A tryptophan near the end of the target's chain, just after two phenylalanines, marks the site explored here. The target is a leucine-rich repeat domain superfamily sequence from Pentapetalae, and its partner is a 66-residue minibinder. Structures and changes in binding alike come from a computational model, and none is measured.

The target reads: MLKLRWTNLSGLVPLFLSQLTNLNFLDLSFNNLTGSITLELAKLTKLGALHLDRNKLIGTIPESFGAFIENDPDLYLSHNRLTGDIPKSLGYIKFTVIDFSRNQLTGDFSMFFWDK

The starting binder reads: MTKMEKAEKLLVDKAAEGRAKGLPFIDFDPKRTFDPKKNTTTYNFDLTVFGDGDEYLEASAEVTLN

Backbone model:
Amino acid sequence: MLKLRWTNLSGLVPLFLSQLTNLNFLDLSFNNLTGSITLELAKLTKLGALHLDRNKLIGTIPESFGAFIENDPDLYLSHNRLTGDIPKSLGYIKFTVIDFSRNQLTGDFSMFFWDK
Amino acid sequence: MTKMEKAEKLLVDKAAEGRAKGLPFIDFDPKRTFDPKKNTTTYNFDLTVFGDGDEYLEASAEVTLN
């Protein structure tokens, strides 16, 4: 477990966090993180929750996050500056919680209508 | 159409309405809750579509399956 909420973090999401492959919880919410979400965070396949909400993250949600089908984490990405289409790879994951509200995302969300 | 397919059509049609009005951005909140006493799963979908201004459209759907 690594909780760094409200710690005045700035700059990019630290790449070294992707090396902590035994993490079951990562909270970086309520900071001033900028730049794109590093696609290597998808290597954290033991996560039960990932909090990146309430930062200044830009760019797209990485397609690599489809790898979370292995662990189905609760995923919190809200209140950032994310853009582009929601990756279709996320639609194969039956999230208990996924929150990407309060961004500028576009595209198809029909993949989240599970059990058709 | 299944219940889930009807819910999907309702929200997708609302998003299409939003795009036609210049509201391309989406806030979509899918939730899944299991009730072990009833052995049912309830899905709640909340959609807001918006643009750079103050105009927005909303739609929601709830589906319960055994």
């Amino acid at each position: 477990m690594l909780k760094l909420r409200w710690t005045n973090l700035s700059g990019l999401v630290p790449l070294f966090l992707s090396q902590l492959t035994n993490l079951n919880f990562l909270d970086l919410s309520f900071n001033n993180l900028t730049g794109s979400i590093t696609l290597e965070l998808a290597k954290l396949t033991k996560l039960g929750a990932l909090h990146l909400d309430r930062n200044k993250l830009i760019g797209t949600i990485p397609e690599s996050f489809g790898a979370f089908i292995e662990n189905d984490p609760d995923l919190y990405l809200s209140h950032n500056r994310l853009t582009g289409d929601i990756p279709k790879s996320l639609g194969y994951i039956k999230f208990t919680v996924i929150d990407f509200s309060r961004n500028q995302l576009t595209g198809d969300f029909s993949m989240f209508f599970w059990d058709k | 159409m299944t219940k889930m397919e009807k819910a999907e059509k309702l929200l997708v049609d609302k998003a299409a309405e939003g795009r036609a009005k210049g509201l391309p951005f989406i806030d979509f909140d899918p939730k899944r809750t299991f009730d072990p006493k009833k052995n049912t799963t309830t899905y709640n979908f909340d959609l807001t579509v918006f643009g750079d201004g103050d105009e927005y459209l909303e739609a929601s759907a709830e589906v319960t399956l055994n």

Every swap is made in the parent, the best binder so far. Residues numbered up to 66 here are the binder's, and all higher numbers are the target's.

Would a variant with methionine 4 to phenylalanine and phenylalanine 25 to tyrosine bind more weakly than the parent, or more strongly? More weakly, the model predicts. In the parent, Met4 on the first helix lies against the target's Phe113 through Lys116, and Phe25 on the first strand meets Gln104 and Thr106. A rigid ring may fit less easily than flexible methionine, but the variant has no reliable pose to check.

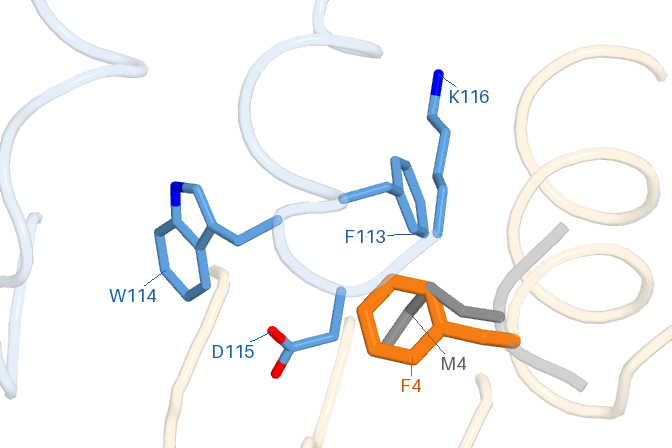
Methionine 4 to phenylalanine beside Phe113, Trp114 and Lys116, with the old side chain gray, the new one orange and target residues blue. The close-ups each come from a single predicted structure, whose polar contacts are dashed; the description keeps to bonds found in a majority of the models.

What would you expect from glutamate 5 to glutamine, phenylalanine 28 to threonine and arginine 32 to lysine? A predicted weakening. Phe28, on the first strand, nestles among the target's Phe100, Phe109, Phe112 and Phe113, whereas small, polar threonine reaches only Phe100. Gln5 loses Lys116, and Lys32 shifts from Lys94 to Thr96. Less buried greasy surface is one plausible cause.

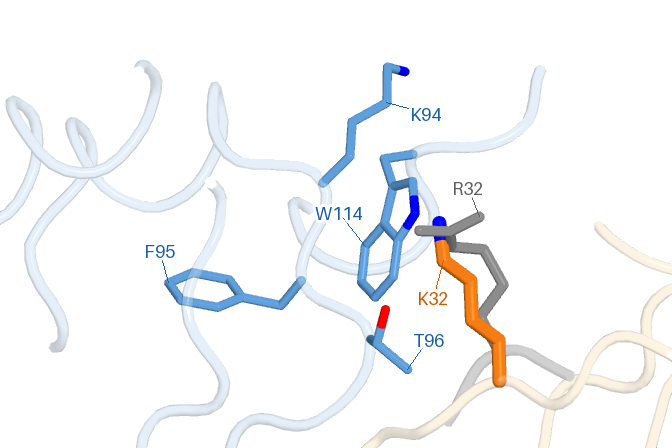
Arginine 32 to lysine near the target's Lys94, Thr96 and Trp114.

Does a variant with glutamate 8 to serine, isoleucine 26 to alanine and phenylalanine 28 to methionine bind less well than the parent? Yes, far less well in the prediction, with no dependable pose. Glu8 on the helix forms a salt bridge with the target's Lys116, which serine cannot do. The other swaps trim side chains that cover Ile86, Phe109 and the neighbouring rings.

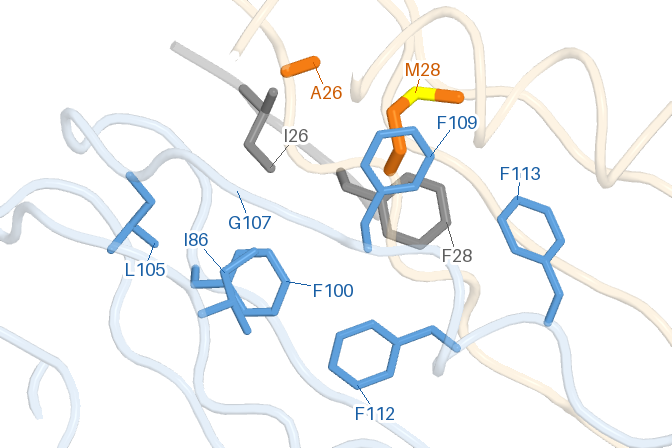
Isoleucine 26 to alanine and phenylalanine 28 to methionine, overlaid on the parent's pose near Ile86, Phe109 and Phe113.

Should phenylalanine 45 to arginine with leucine 65 to lysine count as a gain in binding? No, the model predicts a large loss and cannot place the binder with confidence. Phe45, on the second strand, rests on the target's Phe113, while Leu65, on the third, only grazes Asp115. Putting a charge against that aromatic patch may be costly.

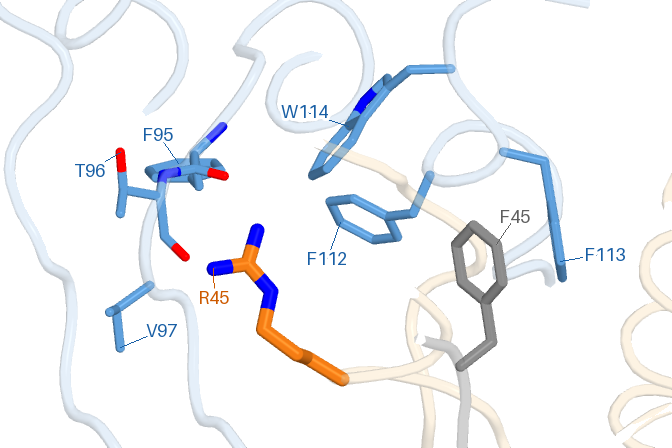
Phenylalanine 45 to arginine, overlaid on the parent's pose near Phe112, Phe113 and Trp114.

Suppose someone claims that glutamate 8 to tryptophan with tyrosine 43 to arginine makes a better binder: do you agree? The model disagrees, predicting much worse binding and no clear pose. The salt bridge to Lys116 is no longer possible. Also removed is the second-strand ring of Tyr43, which leans on the target's Trp114 and hydrogen bonds to Asp115.

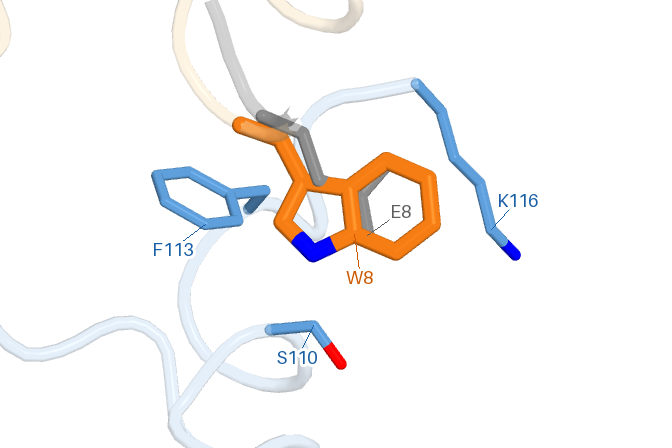
Glutamate 8 to tryptophan beside the target's Ser110, Phe113 and Lys116.

Does a variant with phenylalanine 25 to threonine, phenylalanine 28 to methionine and aspartate 52 to tyrosine outperform the parent? No, it is predicted to fall far short, with its placement uncertain. Asp52, in a loop, hardly reaches the target's Gln104, but the other swaps strip two contacting rings from the first strand. Methionine, though greasy, may not replace a flat ring among the target's phenylalanines.

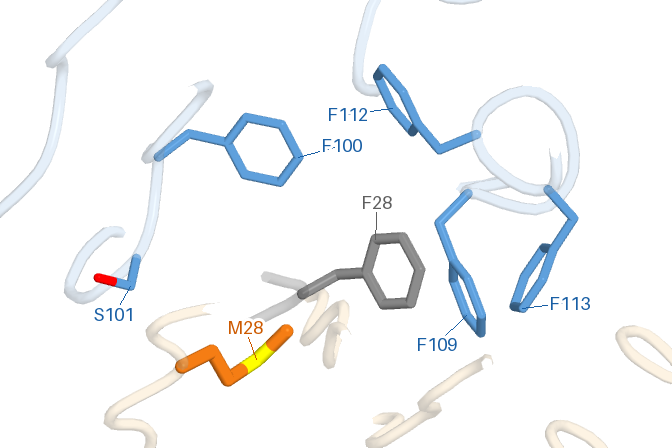
Phenylalanine 28 to methionine, overlaid on the parent's pose among Phe100, Phe109, Phe112 and Phe113.

Would aspartate 29 to methionine with phenylalanine 45 to tyrosine bind more weakly or more strongly? More strongly, by prediction, and this variant becomes the parent. Tyr45 keeps the ring on the target's Phe113, adds contact with Phe112 and hydrogen bonds to that residue's backbone. Asp29 only brushes Ile98, whereas Met29 lies against Asp99, perhaps relieving a repulsion between acids. Next door, Pro30 gains a backbone hydrogen bond with Ile98. Either swap, or both, could be responsible.

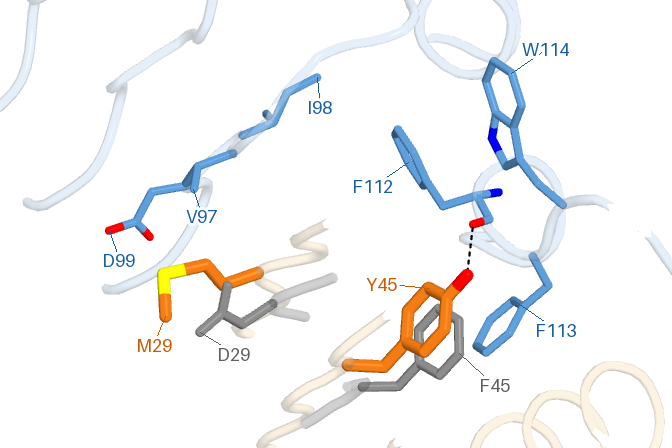
Phenylalanine 45 to tyrosine and aspartate 29 to methionine, with the target's Ile98, Asp99, Phe112 and Phe113.

What might glutamate 5 to aspartate and alanine 15 to tyrosine, both on the helix, do to binding? The model expects them to weaken it. Asp5 still touches the target's Lys116, and Tyr15 keeps Phe109 while adding a hydrogen bond to the Gly107 backbone. Ile26 loses its packing on Leu105, but the contacts do not clearly explain the decline.

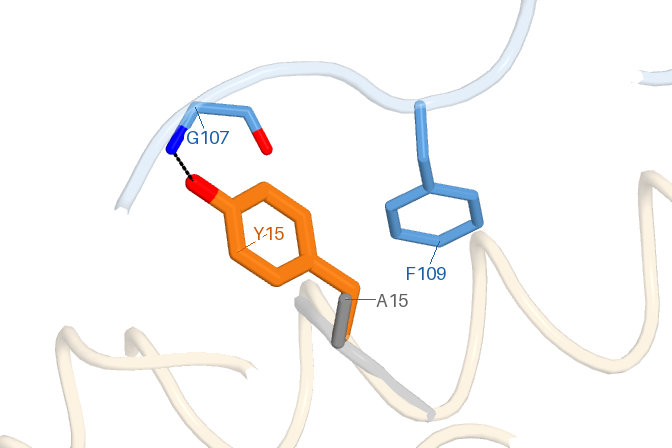
Alanine 15 to tyrosine beside the target's Gly107 and Phe109.

Does a variant with glutamate 8 to glutamine, alanine 15 to asparagine and phenylalanine 50 to tryptophan bind less well than the parent? Yes, far less well as modelled, and no trustworthy pose emerges. Glutamine has glutamate's shape without the charge that pairs with the target's Lys116. Asparagine brings a polar group to Phe109, while Phe50, on the second strand, scarcely meets Asn103 to begin with.

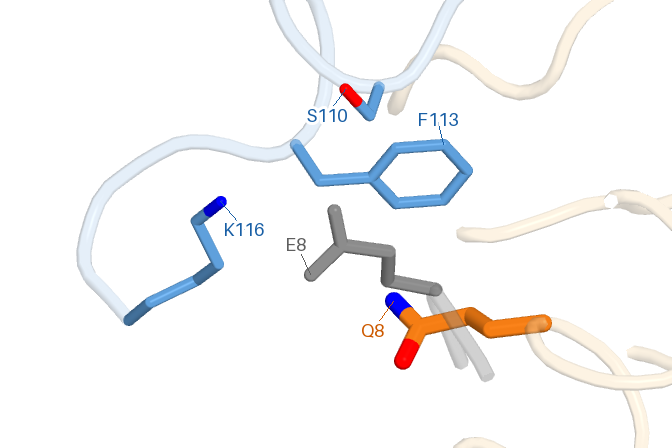
Glutamate 8 to glutamine, overlaid on the parent's pose near Ser110, Phe113 and Lys116.

Is leucine 11 to lysine with proline 24 to leucine a gain-of-binding variant? No, it is a large predicted loss, without a settled pose. Leu11 on the helix covers the target's Phe109 and Phe113, where a charged lysine would probably be unwelcome. Pro24 only skims Leu105 and Thr106, though replacing it could alter its loop's shape.

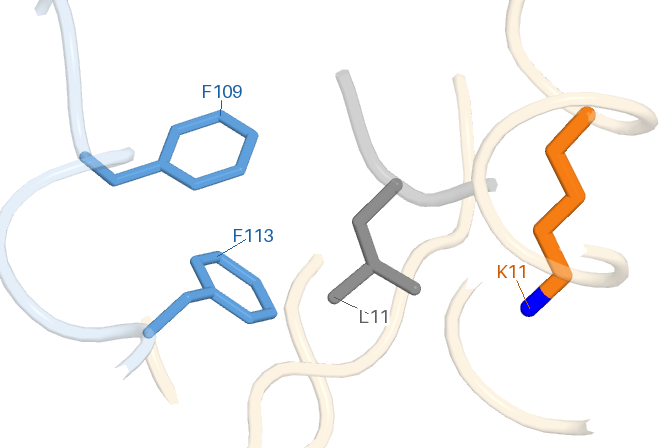
Leucine 11 to lysine, overlaid on the parent's pose beside Phe109 and Phe113.

Would you agree that proline 24 to threonine with proline 30 to arginine makes a better binder? The model rates it about equal, so the parent stays. Thr24 remains at the fringe. On the first strand, Arg30 keeps the backbone bond with the target's Ile98, and trades packing on Phe95 and Phe112 for contact with Trp114 and a hydrogen bond to the Phe95 backbone. Gains and losses seem to cancel.

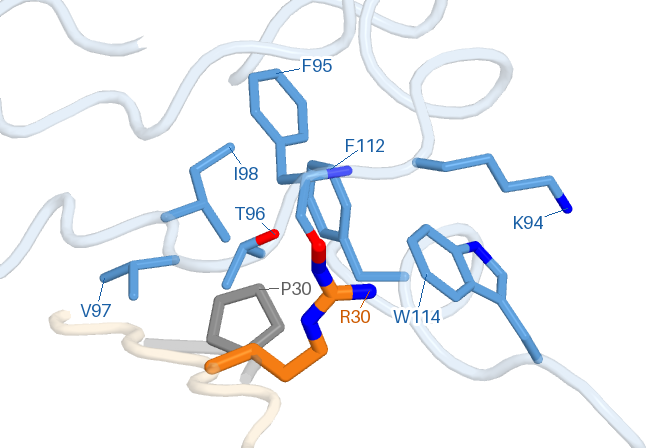
Proline 30 to arginine among the target's Phe95, Ile98, Phe112 and Trp114.

Does a variant with glutamate 8 to threonine, valine 12 to isoleucine and leucine 47 to asparagine outperform the parent? No, its predicted binding is much poorer and its pose unresolved. Val12 on the helix and Leu47 on the second strand both touch the target's Phe109. Isoleucine preserves that greasy character, but asparagine does not, and threonine cannot form the salt bridge to Lys116.

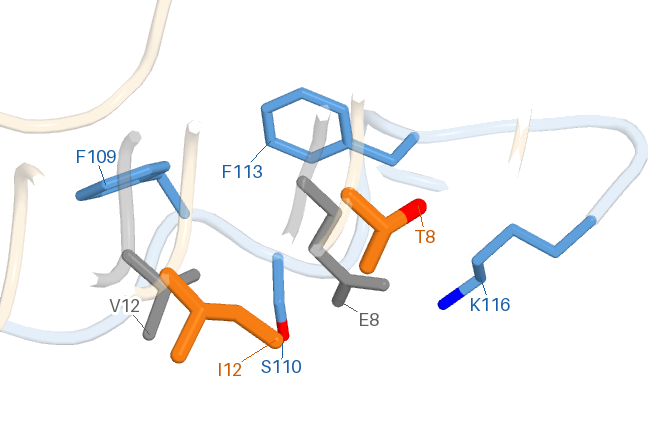
Glutamate 8 to threonine and valine 12 to isoleucine, overlaid on the parent's pose near Phe109, Phe113 and Lys116.

Would methionine 29 to lysine, arginine 32 to tyrosine and tyrosine 45 to phenylalanine leave binding weaker or stronger? Weaker, according to the model. Lys29 hardly touches the target's Asp99 despite their opposite charges. Tyr32 gives up the backbone bonds to Ile93, Phe95 and Thr96 and makes one to Phe112, which Phe45, lacking a hydroxyl, releases. Pro30 also loses its bond with Ile98, suggesting a looser strand pairing.

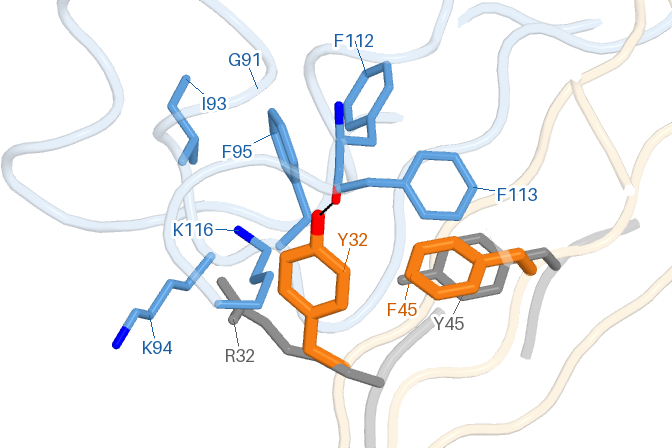
Arginine 32 to tyrosine and tyrosine 45 to phenylalanine near the target's Lys94, Phe95, Phe112 and Phe113.

What do you expect phenylalanine 28 to alanine with leucine 65 to alanine to do? The prediction is a severe weakening, with no convincing pose. A methyl group at 28 would leave a hollow among the target's phenylalanines, in keeping with the other variants that remove this ring. Shortening Leu65, which rests on Asp115 in this parent, may contribute too.

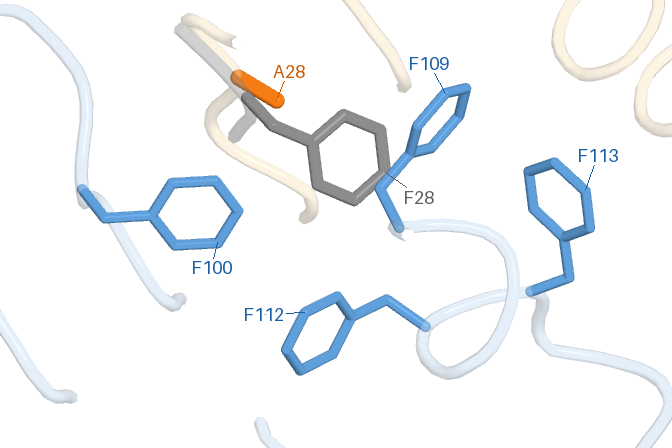
Phenylalanine 28 to alanine among the target's Phe100, Phe109, Phe112 and Phe113.

Does a variant with isoleucine 26 to leucine, arginine 32 to lysine and tyrosine 45 to arginine bind less well than the parent? Yes, the computed drop is large and the pose unreliable. The first two swaps are chemically mild, although Ile26 and Arg32 both bond to the target's backbone. The third again exchanges a ring for a charge beside Phe112 and Phe113.

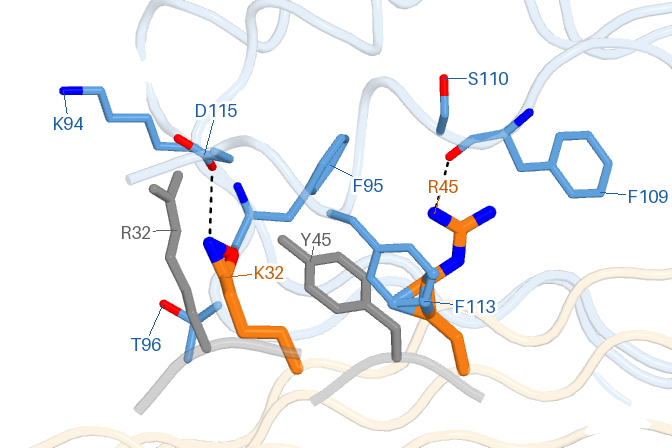
Arginine 32 to lysine and tyrosine 45 to arginine near the target's Lys94, Thr96 and Phe113.

Should glutamate 8 to alanine with lysine 31 to glutamate be considered a gain? No, predicted binding falls sharply, and the binder finds no firm placement. Alanine is uncharged and probably too short to keep Glu8's contacts with the target's Ser110, Phe113 and Lys116. The other swap reverses a first-strand charge that lies against Val97.

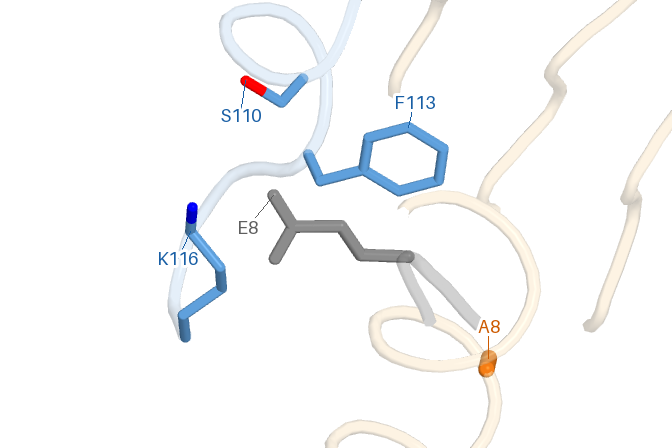
Glutamate 8 to alanine, overlaid on the parent's pose near Ser110, Phe113 and Lys116.

Do you accept the claim that glutamate 8 to glycine with leucine 47 to tryptophan improves the binder? The model rejects it, predicting far worse binding. Trp47 extends from the target's Phe109 to Asp108 and Phe113, but Gly8 has no salt bridge and only grazes Phe113. Met4, Glu5 and Leu11 lose contact with Trp114, Lys116 and Phe109 respectively, as though the helix has loosened its hold.

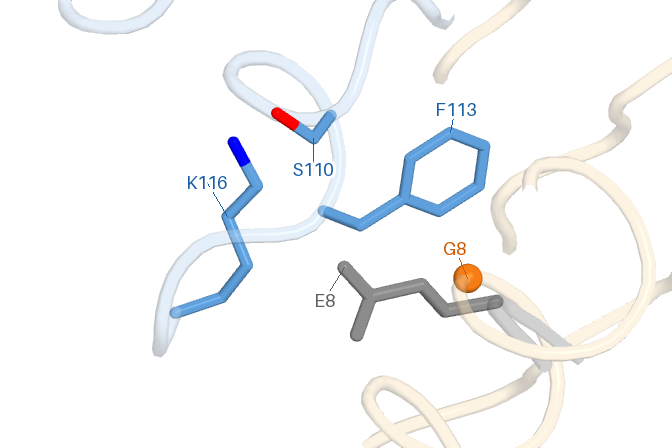
Glutamate 8 to glycine beside the target's Ser110, Phe113 and Lys116.

Does a variant with valine 12 to leucine, aspartate 27 to serine and proline 30 to methionine outperform the parent? Yes, it is predicted to, and it becomes the new parent. The longer Leu12 reaches the target's Ser110 as well as Phe109. Ser27 keeps aspartate's contact with Ser101 and hydrogen bond to the Arg102 backbone. Met30 packs against Phe95 and Ile98, leaving Phe112, and Phe28 now reaches Ile98 too. Methionine may suit a strand better than proline, but the swaps cannot be credited separately.

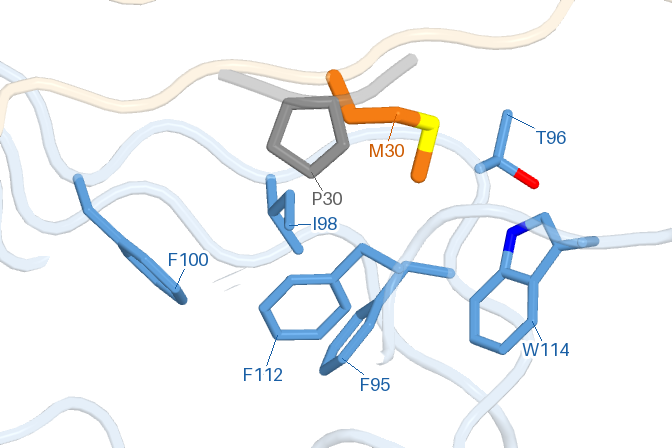
Proline 30 to methionine among the target's Phe95, Ile98 and Phe112.

Would phenylalanine 25 to leucine with lysine 31 to glutamate bind more weakly or more strongly? Neither: the prediction is roughly equal, and the parent is kept. Leu25 holds the target's Gln104 but lets go of Thr106, while Glu31 lies on Val97 just as lysine does. Neither the ring at 25 nor the positive charge at 31 appears essential.

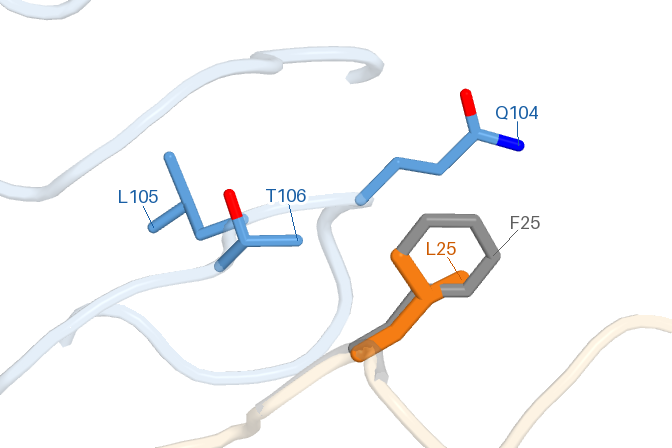
Phenylalanine 25 to leucine beside the target's Gln104, Leu105 and Thr106.

The best design overall combines aspartate 29 to methionine and phenylalanine 45 to tyrosine with valine 12 to leucine, aspartate 27 to serine and proline 30 to methionine. It has a confidently modelled interface and is predicted to bind far better than the start.

Its sequence reads: MTKMEKAEKLLLDKAAEGRAKGLPFISFMMKRTFDPKKNTTTYNYDLTVFGDGDEYLEASAEVTLN

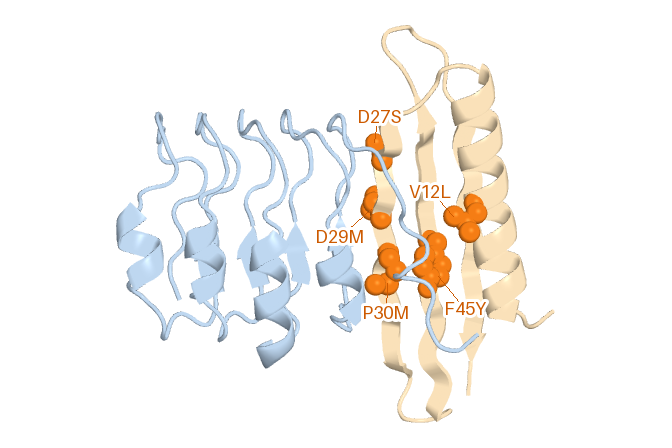
The whole final complex, with the target pale blue, the binder pale orange and the side chains that differ from the start as orange spheres.

The predictions favor a binder that covers the target's Phe109, Phe112 and Phe113 with greasy side chains: phenylalanine at 28, leucines at 11, 12 and 47, and a tyrosine at 45 that also bonds to the Phe112 backbone. They favor a first strand that pairs with the target's backbone through positions 26, 28, 30 and 32, with serine at 27, methionines at 29 and 30, and arginine at 32. At the rim, the best design keeps Met4 and Tyr43 against Trp114, and Glu8 paired with Lys116.

Because swaps always come in groups, the cautions are inferences. Every variant that replaces Glu8 or Phe28 is predicted to bind worse, as are those putting a charge at 11 or 45, a polar side chain at 47, or something larger than alanine at 15. Positions 24, 25 and 31 tolerate some change, but the predictions favor keeping the aromatic patch covered and the salt bridge intact.